# A nanobody against the DnaA C-terminal domain

The target was a Parcubacteria protein containing the C-terminal domain of the chromosomal replication initiator DnaA: MKRSLTPREVITTVASYFDISIEDVLGKSREKKLAFPRQIIMFLLREELKLSYPNIGDELGGRDHTTAMHAHTKIATNIDNDLKLKQDLEMIKQRLYANSV

The starting nanobody was: QVQLVESGGGLVQAGGTLKLSCAASGSISSILAMAWYRQAPGKQRELVASIFDDGSTNYADSVKGRFTISKDNAENTLYLRMNSLKPEDTAVYYCKATLIRGNEPYDYWGQGTQVTVSS

This is the structural model for those sequences.
């Protein structure tokens, strides 16, 4: 039986992909090495799980909904012309859905 | 109601320079992002450059080093300075703005301005 994806699975998979801790991802540090993975998580929560922006903020350490909108807009805009970003997203989605067969 | 009006297009020789403008007017709420797209005849619309509310920018590989996106927040005007223009840059250039409306982002598009680069 195929499981539905959960927000925790997305967070865990992305954190593992970028070799960072879940604690750091959910924390308040604004280091650049954490910002991009968080943006990827928020993008995937919107695109794959269809969460509302307020709920995405809640899943990312209680962040404001405009933070989630910013993250989604930035990734969605840049994916069209950034091959590395496309490749990262493809690899992460492969990991997310590895047990779907 | 938001309106985006592009200007600054025209005919230019290869190697030349143009500066496009996009003036935003109306009920301007919080802007998340502004961008330039282009569409050549028979091709799909493609992103050229984007600028976000945190000041970060992104460029298509085909225009990096030649084009510069910038924004005048006081005038709500987006710019694209295009140097070293090539015939491949010939297209209609469109301005896009993404604004917050309530809890959702909304996209607004201009009507476009023609850029033609002759060899």
């Amino acid at each position: 039986m195929k499981r539905s994806l959960t927000p925790r699975e997305v967070i865990t998979t992305v954190a593992s992909y970028f070799d960072i801790s879940i604690e750091d991802v959910l924390g308040k540090s604004r280091e650049k090495k954490l910002a991009f993975p968080r943006q990827i998580i928020m993008f995937l929560l919107r695109e794959e799980l269809k969460l509302s922006y307020p709920n995405i903020g809640d899943e990312l350490g209680g962040r404001d909904h405009t933070t989630a909108m910013h993250a989604h807009t930035k990734i969605a805009t840049n994916i069209d012309n950034d091959l590395k970003l496309k490749q990262d997203l493809e690899m992460i989605k492969q990991r997310l859905y590895a047990n779907s067969v | 109601q938001v309106q985006l009006v592009e200007s600054g297009g025209g005919l230019v020789q290869a190697g030349g320079t143009l500066k496009l403008s996009c003036a935003a007017s109306g009920s301007i709420s919080s802007i998340l992002a502004m961008a330039w797209y282009r569409q050549a005849p028979g091709k799909q619309r493609e992103l050229v450059a984007s600028i976000f509310d945190d000041g970060s920018t992104n460029y298509a590989d085909s225009v990096k080093g030649r084009f510069t996106i910038s924004k005048d927040n006081a005038e709500n005007t987006l710019y694209l300075r295009m140097n070293s223009l090539k015939p491949e840059d010939t297209a209609v250039y469109y301005c896009k703005a993404t604004l917050i409306r309530g809890n959702e982002p909304y996209d607004y598009w201009g009507q476009g301005t023609q850029v033609t680069v002759s060899s």

The site was largely helical, running from target M69 and H70 through T73, K74, T77 and N78 to the loop residue N81, with R46 and Y53 also taking part. The binder's CDR3 covered the M69 end, CDR1 the middle, and CDR2 and the framework the stretch toward N81. Numbering is sequential along each chain and follows no antibody scheme. All structures and outcomes here were computed, and experiments might tell a different story.

## CDR2 and the CDR3 loop

The first mutant, F52I/S56T/G102H, was strongly disfavored by the calculation relative to its parent, the best design so far. In the parent, binder F52 lay against target K74, T77 and N78, S56 hydrogen-bonded to K74, and G102 grazed the surface. The mutant could not be placed with confidence. Losing the flat aromatic ring may have mattered, but the three changes were not separated.

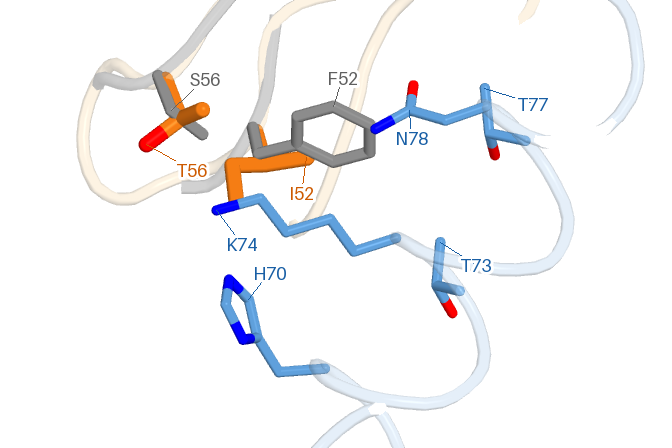
F52I and S56T laid onto the parent's pose near target K74, T77 and N78, with old side chains gray, new ones orange and target residues blue. In every panel, a dashed line is a polar contact in that particular model; the discussion ignores those that don't recur across predictions.

S50A/L99A/P105I was predicted to boost binding and became the parent. In CDR3, I105 kept the proline's contacts with target Y53 and M69 and also reached H72, so a larger hydrophobic side chain plausibly filled that patch better. Binder A50 gave up a hydrogen bond to target N78, and position 99 made no lasting contact either way. The framework residues Y37 and L47 engaged target D80, while binder N103 let go of target H65 and binder E104 of target Y53.

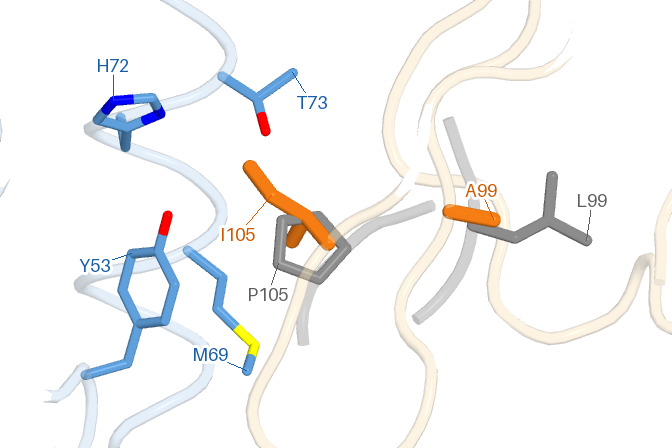
P105I and L99A, with target Y53, M69, H72 and T73.

## The patch around target M69

L32W/I100Y was expected to be a much weaker binder. L32 in CDR1 had rested on target M69, H70 and T73, and I100 in CDR3 on the same methionine. No reliable complex emerged, perhaps because two large rings crowded a surface suited to aliphatic side chains.

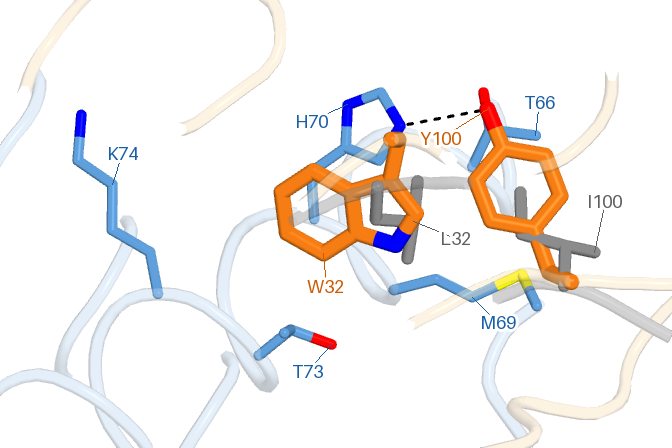
L32W and I100Y beside target T66, M69, H70 and T73.

The calculation also disfavored L32P/I105N. Binder P32 still met target H70 and T73 but no longer M69. N105 gained a hydrogen bond to target Y53 while losing M69 and H72. The new polar bond apparently did not repay the hydrophobic packing lost around the methionine.

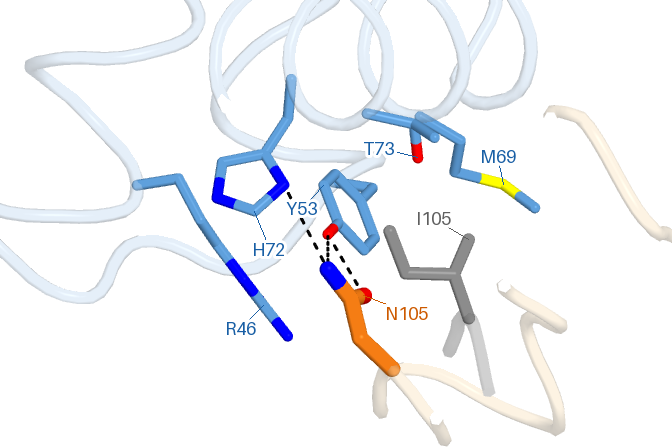
I105N among target R46, Y53, M69 and H72.

T57L/N103D was favored by the calculation, and both changes were carried forward. Position 57 in CDR2 had no persistent target contact before or after. In CDR3, N103 had leaned on target P54, whereas D103 only brushed target Y53 and M69. These contacts do not explain the gain.

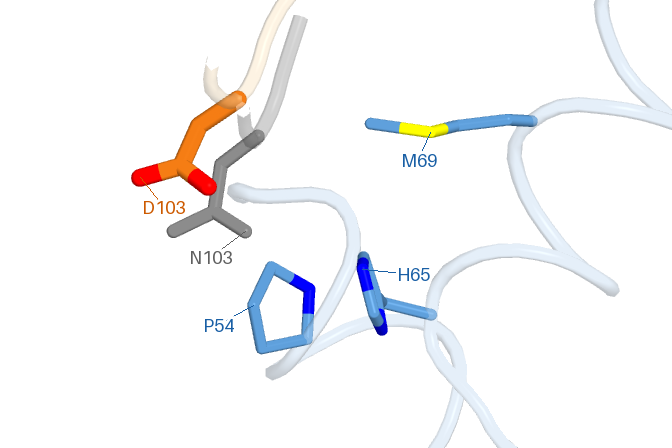
N103D near target P54, H65 and M69.

## CDR2 along the target helix

F52Y/E104Q was predicted to diminish binding. Binder Y52 kept the ring against target K74 and T77 and added packing and a hydrogen bond to N78. In CDR3, Q104 reduced the salt bridge with target R46 to a neutral hydrogen bond. The lost charge pairing is a plausible cost, though the tyrosine may have contributed.

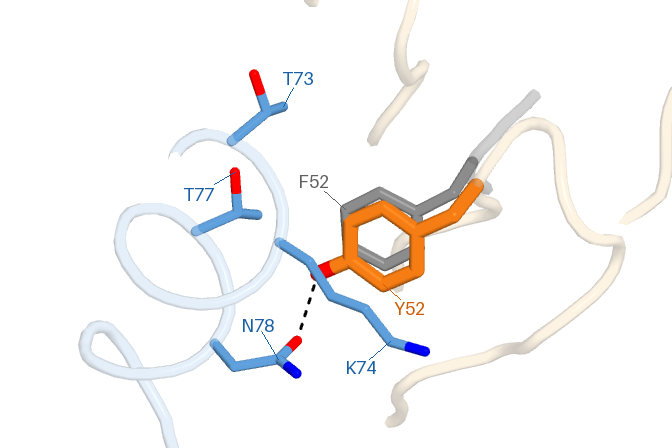
F52Y with target T73, K74, T77 and N78.

F52Y/I105V was strongly disfavored. The tyrosine again hydrogen-bonded to target N78, and binder D53 gained packing on target H70. The shorter V105 held target Y53 and M69 but fell short of H72. The extra hydrogen bond thus rescued neither tyrosine mutant, although such modest contact differences hardly account for so large a drop.

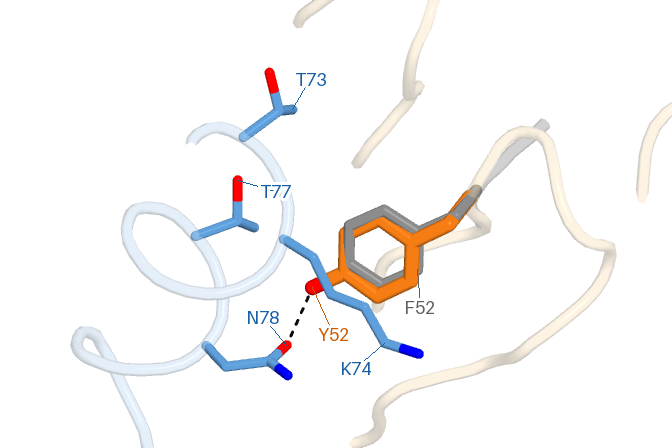
F52Y in this mutant, beside target K74, T77 and N78.

A much weaker binder was expected from L32F/F52L/G102D, for which no trustworthy pose was found. It put a ring where binder L32 had fitted against target M69, H70 and T73, removed the ring over K74 and T77, and charged a CDR3 position that had skimmed M69. Positions 32 and 52 both stayed hydrophobic, which suggests that shape mattered too.

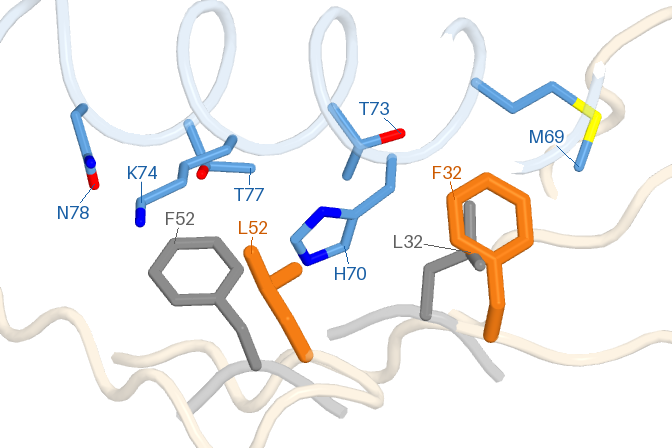
F52L and L32F along target M69, H70, T73, K74 and T77.

N58G/Y59N was disfavored by the calculation. Binder N58 had hydrogen-bonded to both target N78 and N81, and glycine left only a faint touch on N78. Binder N59 made a backbone hydrogen bond to N81, which the tyrosine had merely grazed, but framework L47 lost target D80. An amide able to pair with two target asparagines was probably hard to replace.

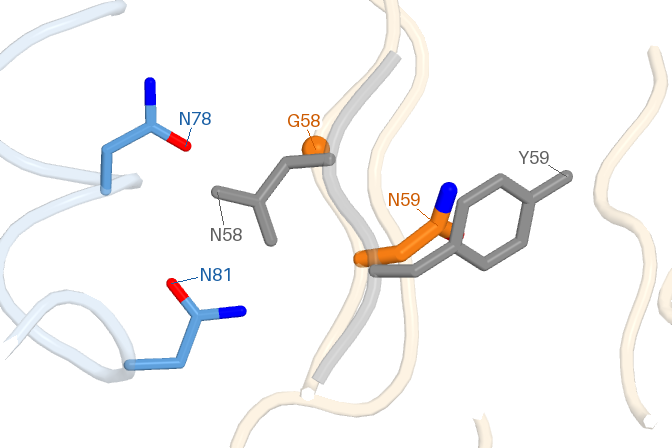
N58G and Y59N opposite target N78 and N81.

F52L/D53L was predicted to diminish binding sharply. It removed both the binder's ring over target K74 and T77 and the aspartate that hydrogen-bonded to target H70, and the mutant's placement was uncertain. Every mutant with an aliphatic residue at 52 had now behaved this way, pointing to a need for the ring, though each carried other changes.

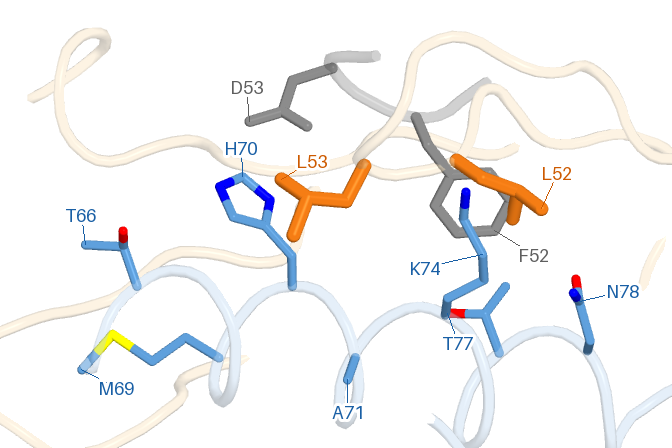
F52L and D53L laid onto the parent's pose, with target H70, K74, T77 and N78.

## Around target M69, H70 and T73

G102N/I105P was expected to be a weaker binder. In CDR3, N102 lost the glycine's light touch on target M69, and the restored proline kept target Y53 and M69 but not H72. Binder D53 gained packing on target H70. The result fitted the idea that isoleucine suited position 105 better than proline.

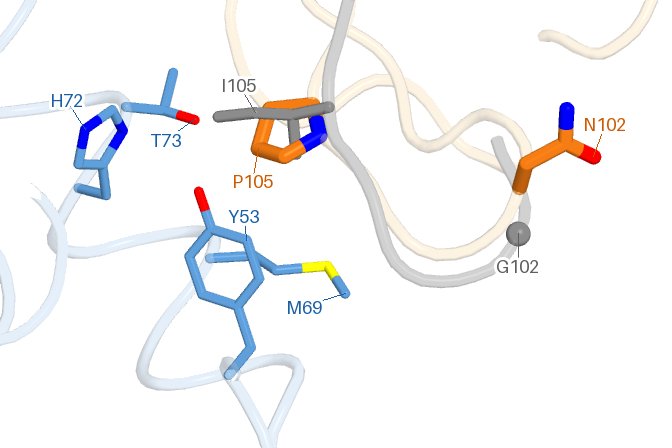
I105P and G102N with target Y53, M69, H72 and T73.

I28L/D53A was predicted to boost binding and became the new parent. Position 28 in CDR1 made no sustained contact with either side chain. In CDR2, A53 surrendered the hydrogen bond to target H70 and scarcely met it. Stripping water from a carboxylate can cost more than one hydrogen bond returns, which may explain the gain, but an indirect effect of L28 cannot be excluded.

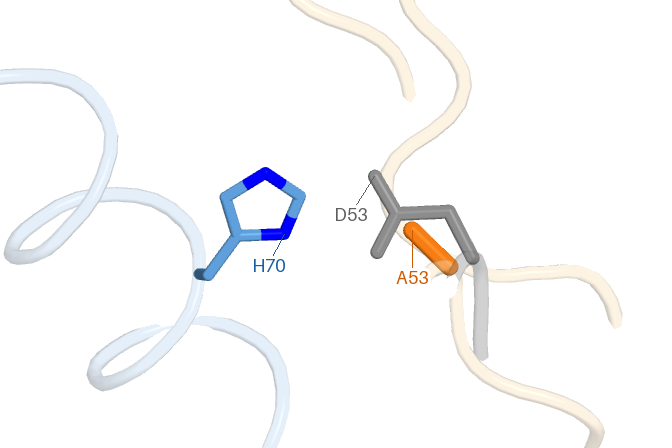
D53A next to target H70.

The calculation strongly disfavored I100P/G102D. Binder P100 still lay on target M69, and position 102 remained without a stable partner. The losses appeared in the framework, where Y37 released target D80 and L47 came off target T77. Proline restricts the backbone, so it may have reshaped CDR3 and shifted how the whole nanobody sat.

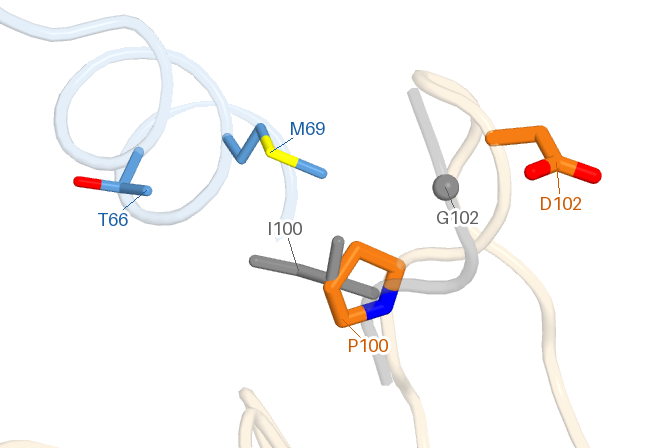
I100P and G102D near target T66 and M69.

A33L/G102R was predicted to diminish binding. In CDR1, A33 had hardly reached target T73, whereas leucine packed against T73 and T77. Binder R102 found no steady partner, and D103 gained a hydrogen bond to target H65. However, binder E104 lost its salt bridge to target R46, and Y37 and L47 lost packing on target D80. Added bulk or the new positive charge may have disturbed more valuable contacts.

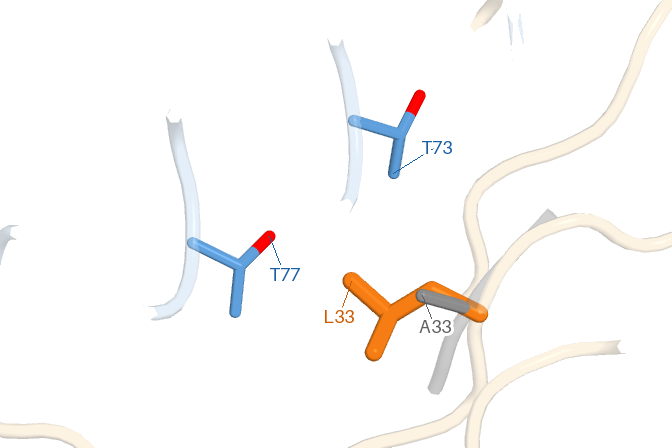
A33L facing target T73 and T77.

## CDR1 and the flanks of CDR3

L32R/I105L was expected to be a far weaker binder, and no dependable pose was obtained. Binder L32 had covered target M69, H70 and T73, where a long, charged arginine would probably be difficult to bury. I105, which in this parent touched only target Y53 and M69, was exchanged for a differently branched isomer that may also have fitted less well.

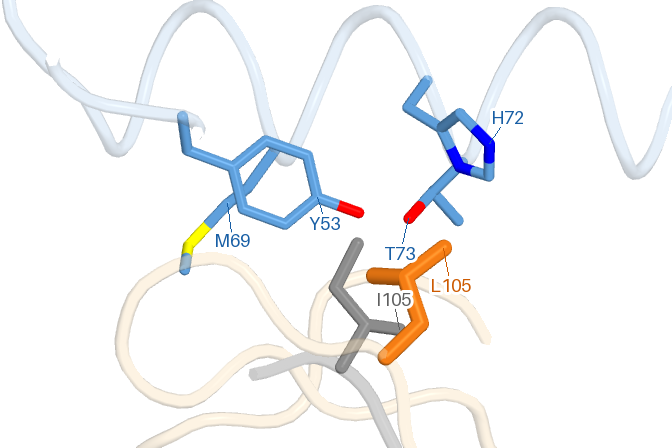
I105L laid onto the parent's pose, with target Y53, M69, H72 and T73.

T98N/G102D/Y106K left predicted binding about the same, and the parent was retained. Binder N98 sat against target T73 as the threonine had, and positions 102 and 106 had no regular contacts before or after. Framework Y37 lost its packing on target D80. These CDR3 positions seemed to tolerate polar replacements, at least together.

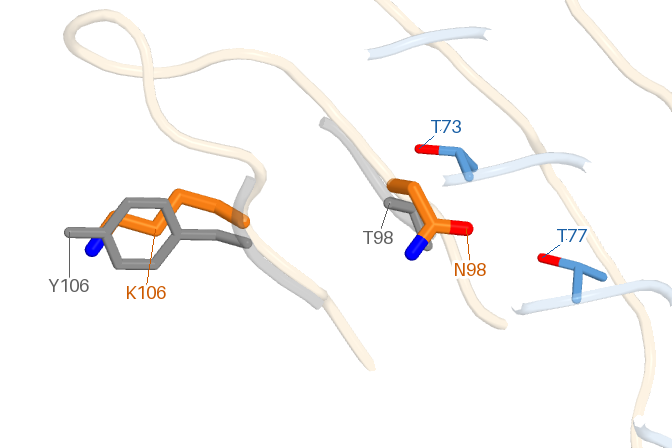
T98N and Y106K with target T73 and T77.

T98N/I100P/G102D was heavily disfavored. Binder N98 and P100 preserved the contacts with target T73 and M69, but binder L32 came off T73, and Y37 lost both its hydrogen bond and its packing with target D80. Since the other two changes had been tolerated alongside Y106K, the proline was the likeliest cause.

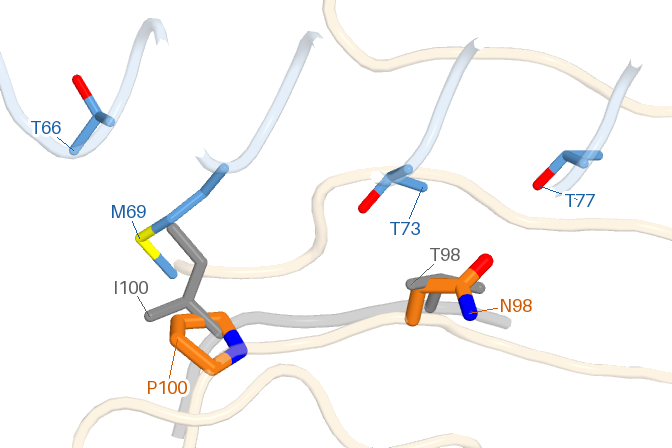
T98N and I100P beside target T66, M69, T73 and T77.

Weaker binding was predicted for I31L/G102D/I105P. Position 31 in CDR1 only skimmed target H70 with either side chain, binder 102 still had no steady contact, and P105 met target Y53 and M69 as isoleucine had. Framework Y37 lost packing on target D80, but that had also happened in the neutral mutant. The contacts explain little here, although a return to proline again accompanied a decline.

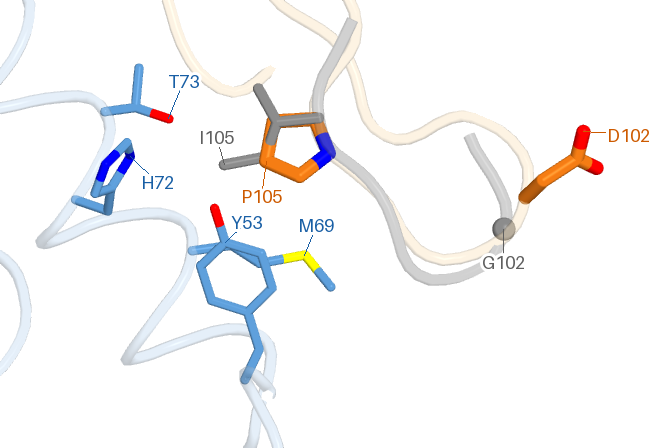
I105P and G102D near target Y53, M69, H72 and T73.

## The whole interface

The best design came from the I28L/D53A mutant and also carried S50A/L99A/P105I and T57L/N103D. It was expected to be a much stronger binder than the start, and its interface was modelled with confidence.

Its sequence was: QVQLVESGGGLVQAGGTLKLSCAASGSLSSILAMAWYRQAPGKQRELVAAIFADGSLNYADSVKGRFTISKDNAENTLYLRMNSLKPEDTAVYYCKATAIRGDEIYDYWGQGTQVTVSS

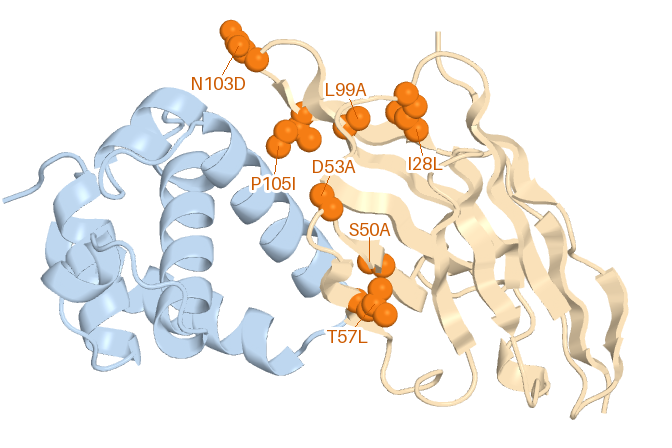
The final complex, with the target pale blue, the binder pale orange and side chains that differ from the start as orange spheres.

The predictions favored medium-sized aliphatic side chains around target M69: binder L32, I100 and I105, the last also lying on target Y53. Further along the helix they favored phenylalanine at binder 52 over target K74, T77 and N78, with framework L47 and Y37 engaging target D80. Polar contacts completed the site, with binder E104 paired to target R46, D54 and S56 to target K74, and N58 to target N78 and N81. A small, neutral alanine was sufficient at binder 53, beside target H70.

Because the changes always came in groups, their individual effects remain inferences. With that caution, the predictions argued against aromatic, charged or proline residues at binder 32, replacing the phenylalanine at 52, proline or tyrosine at 100, and exchanging the isoleucine at 105. They also favored keeping the amide at 58 and the negative charge at 104, even when a mutant offered a new hydrogen bond in return.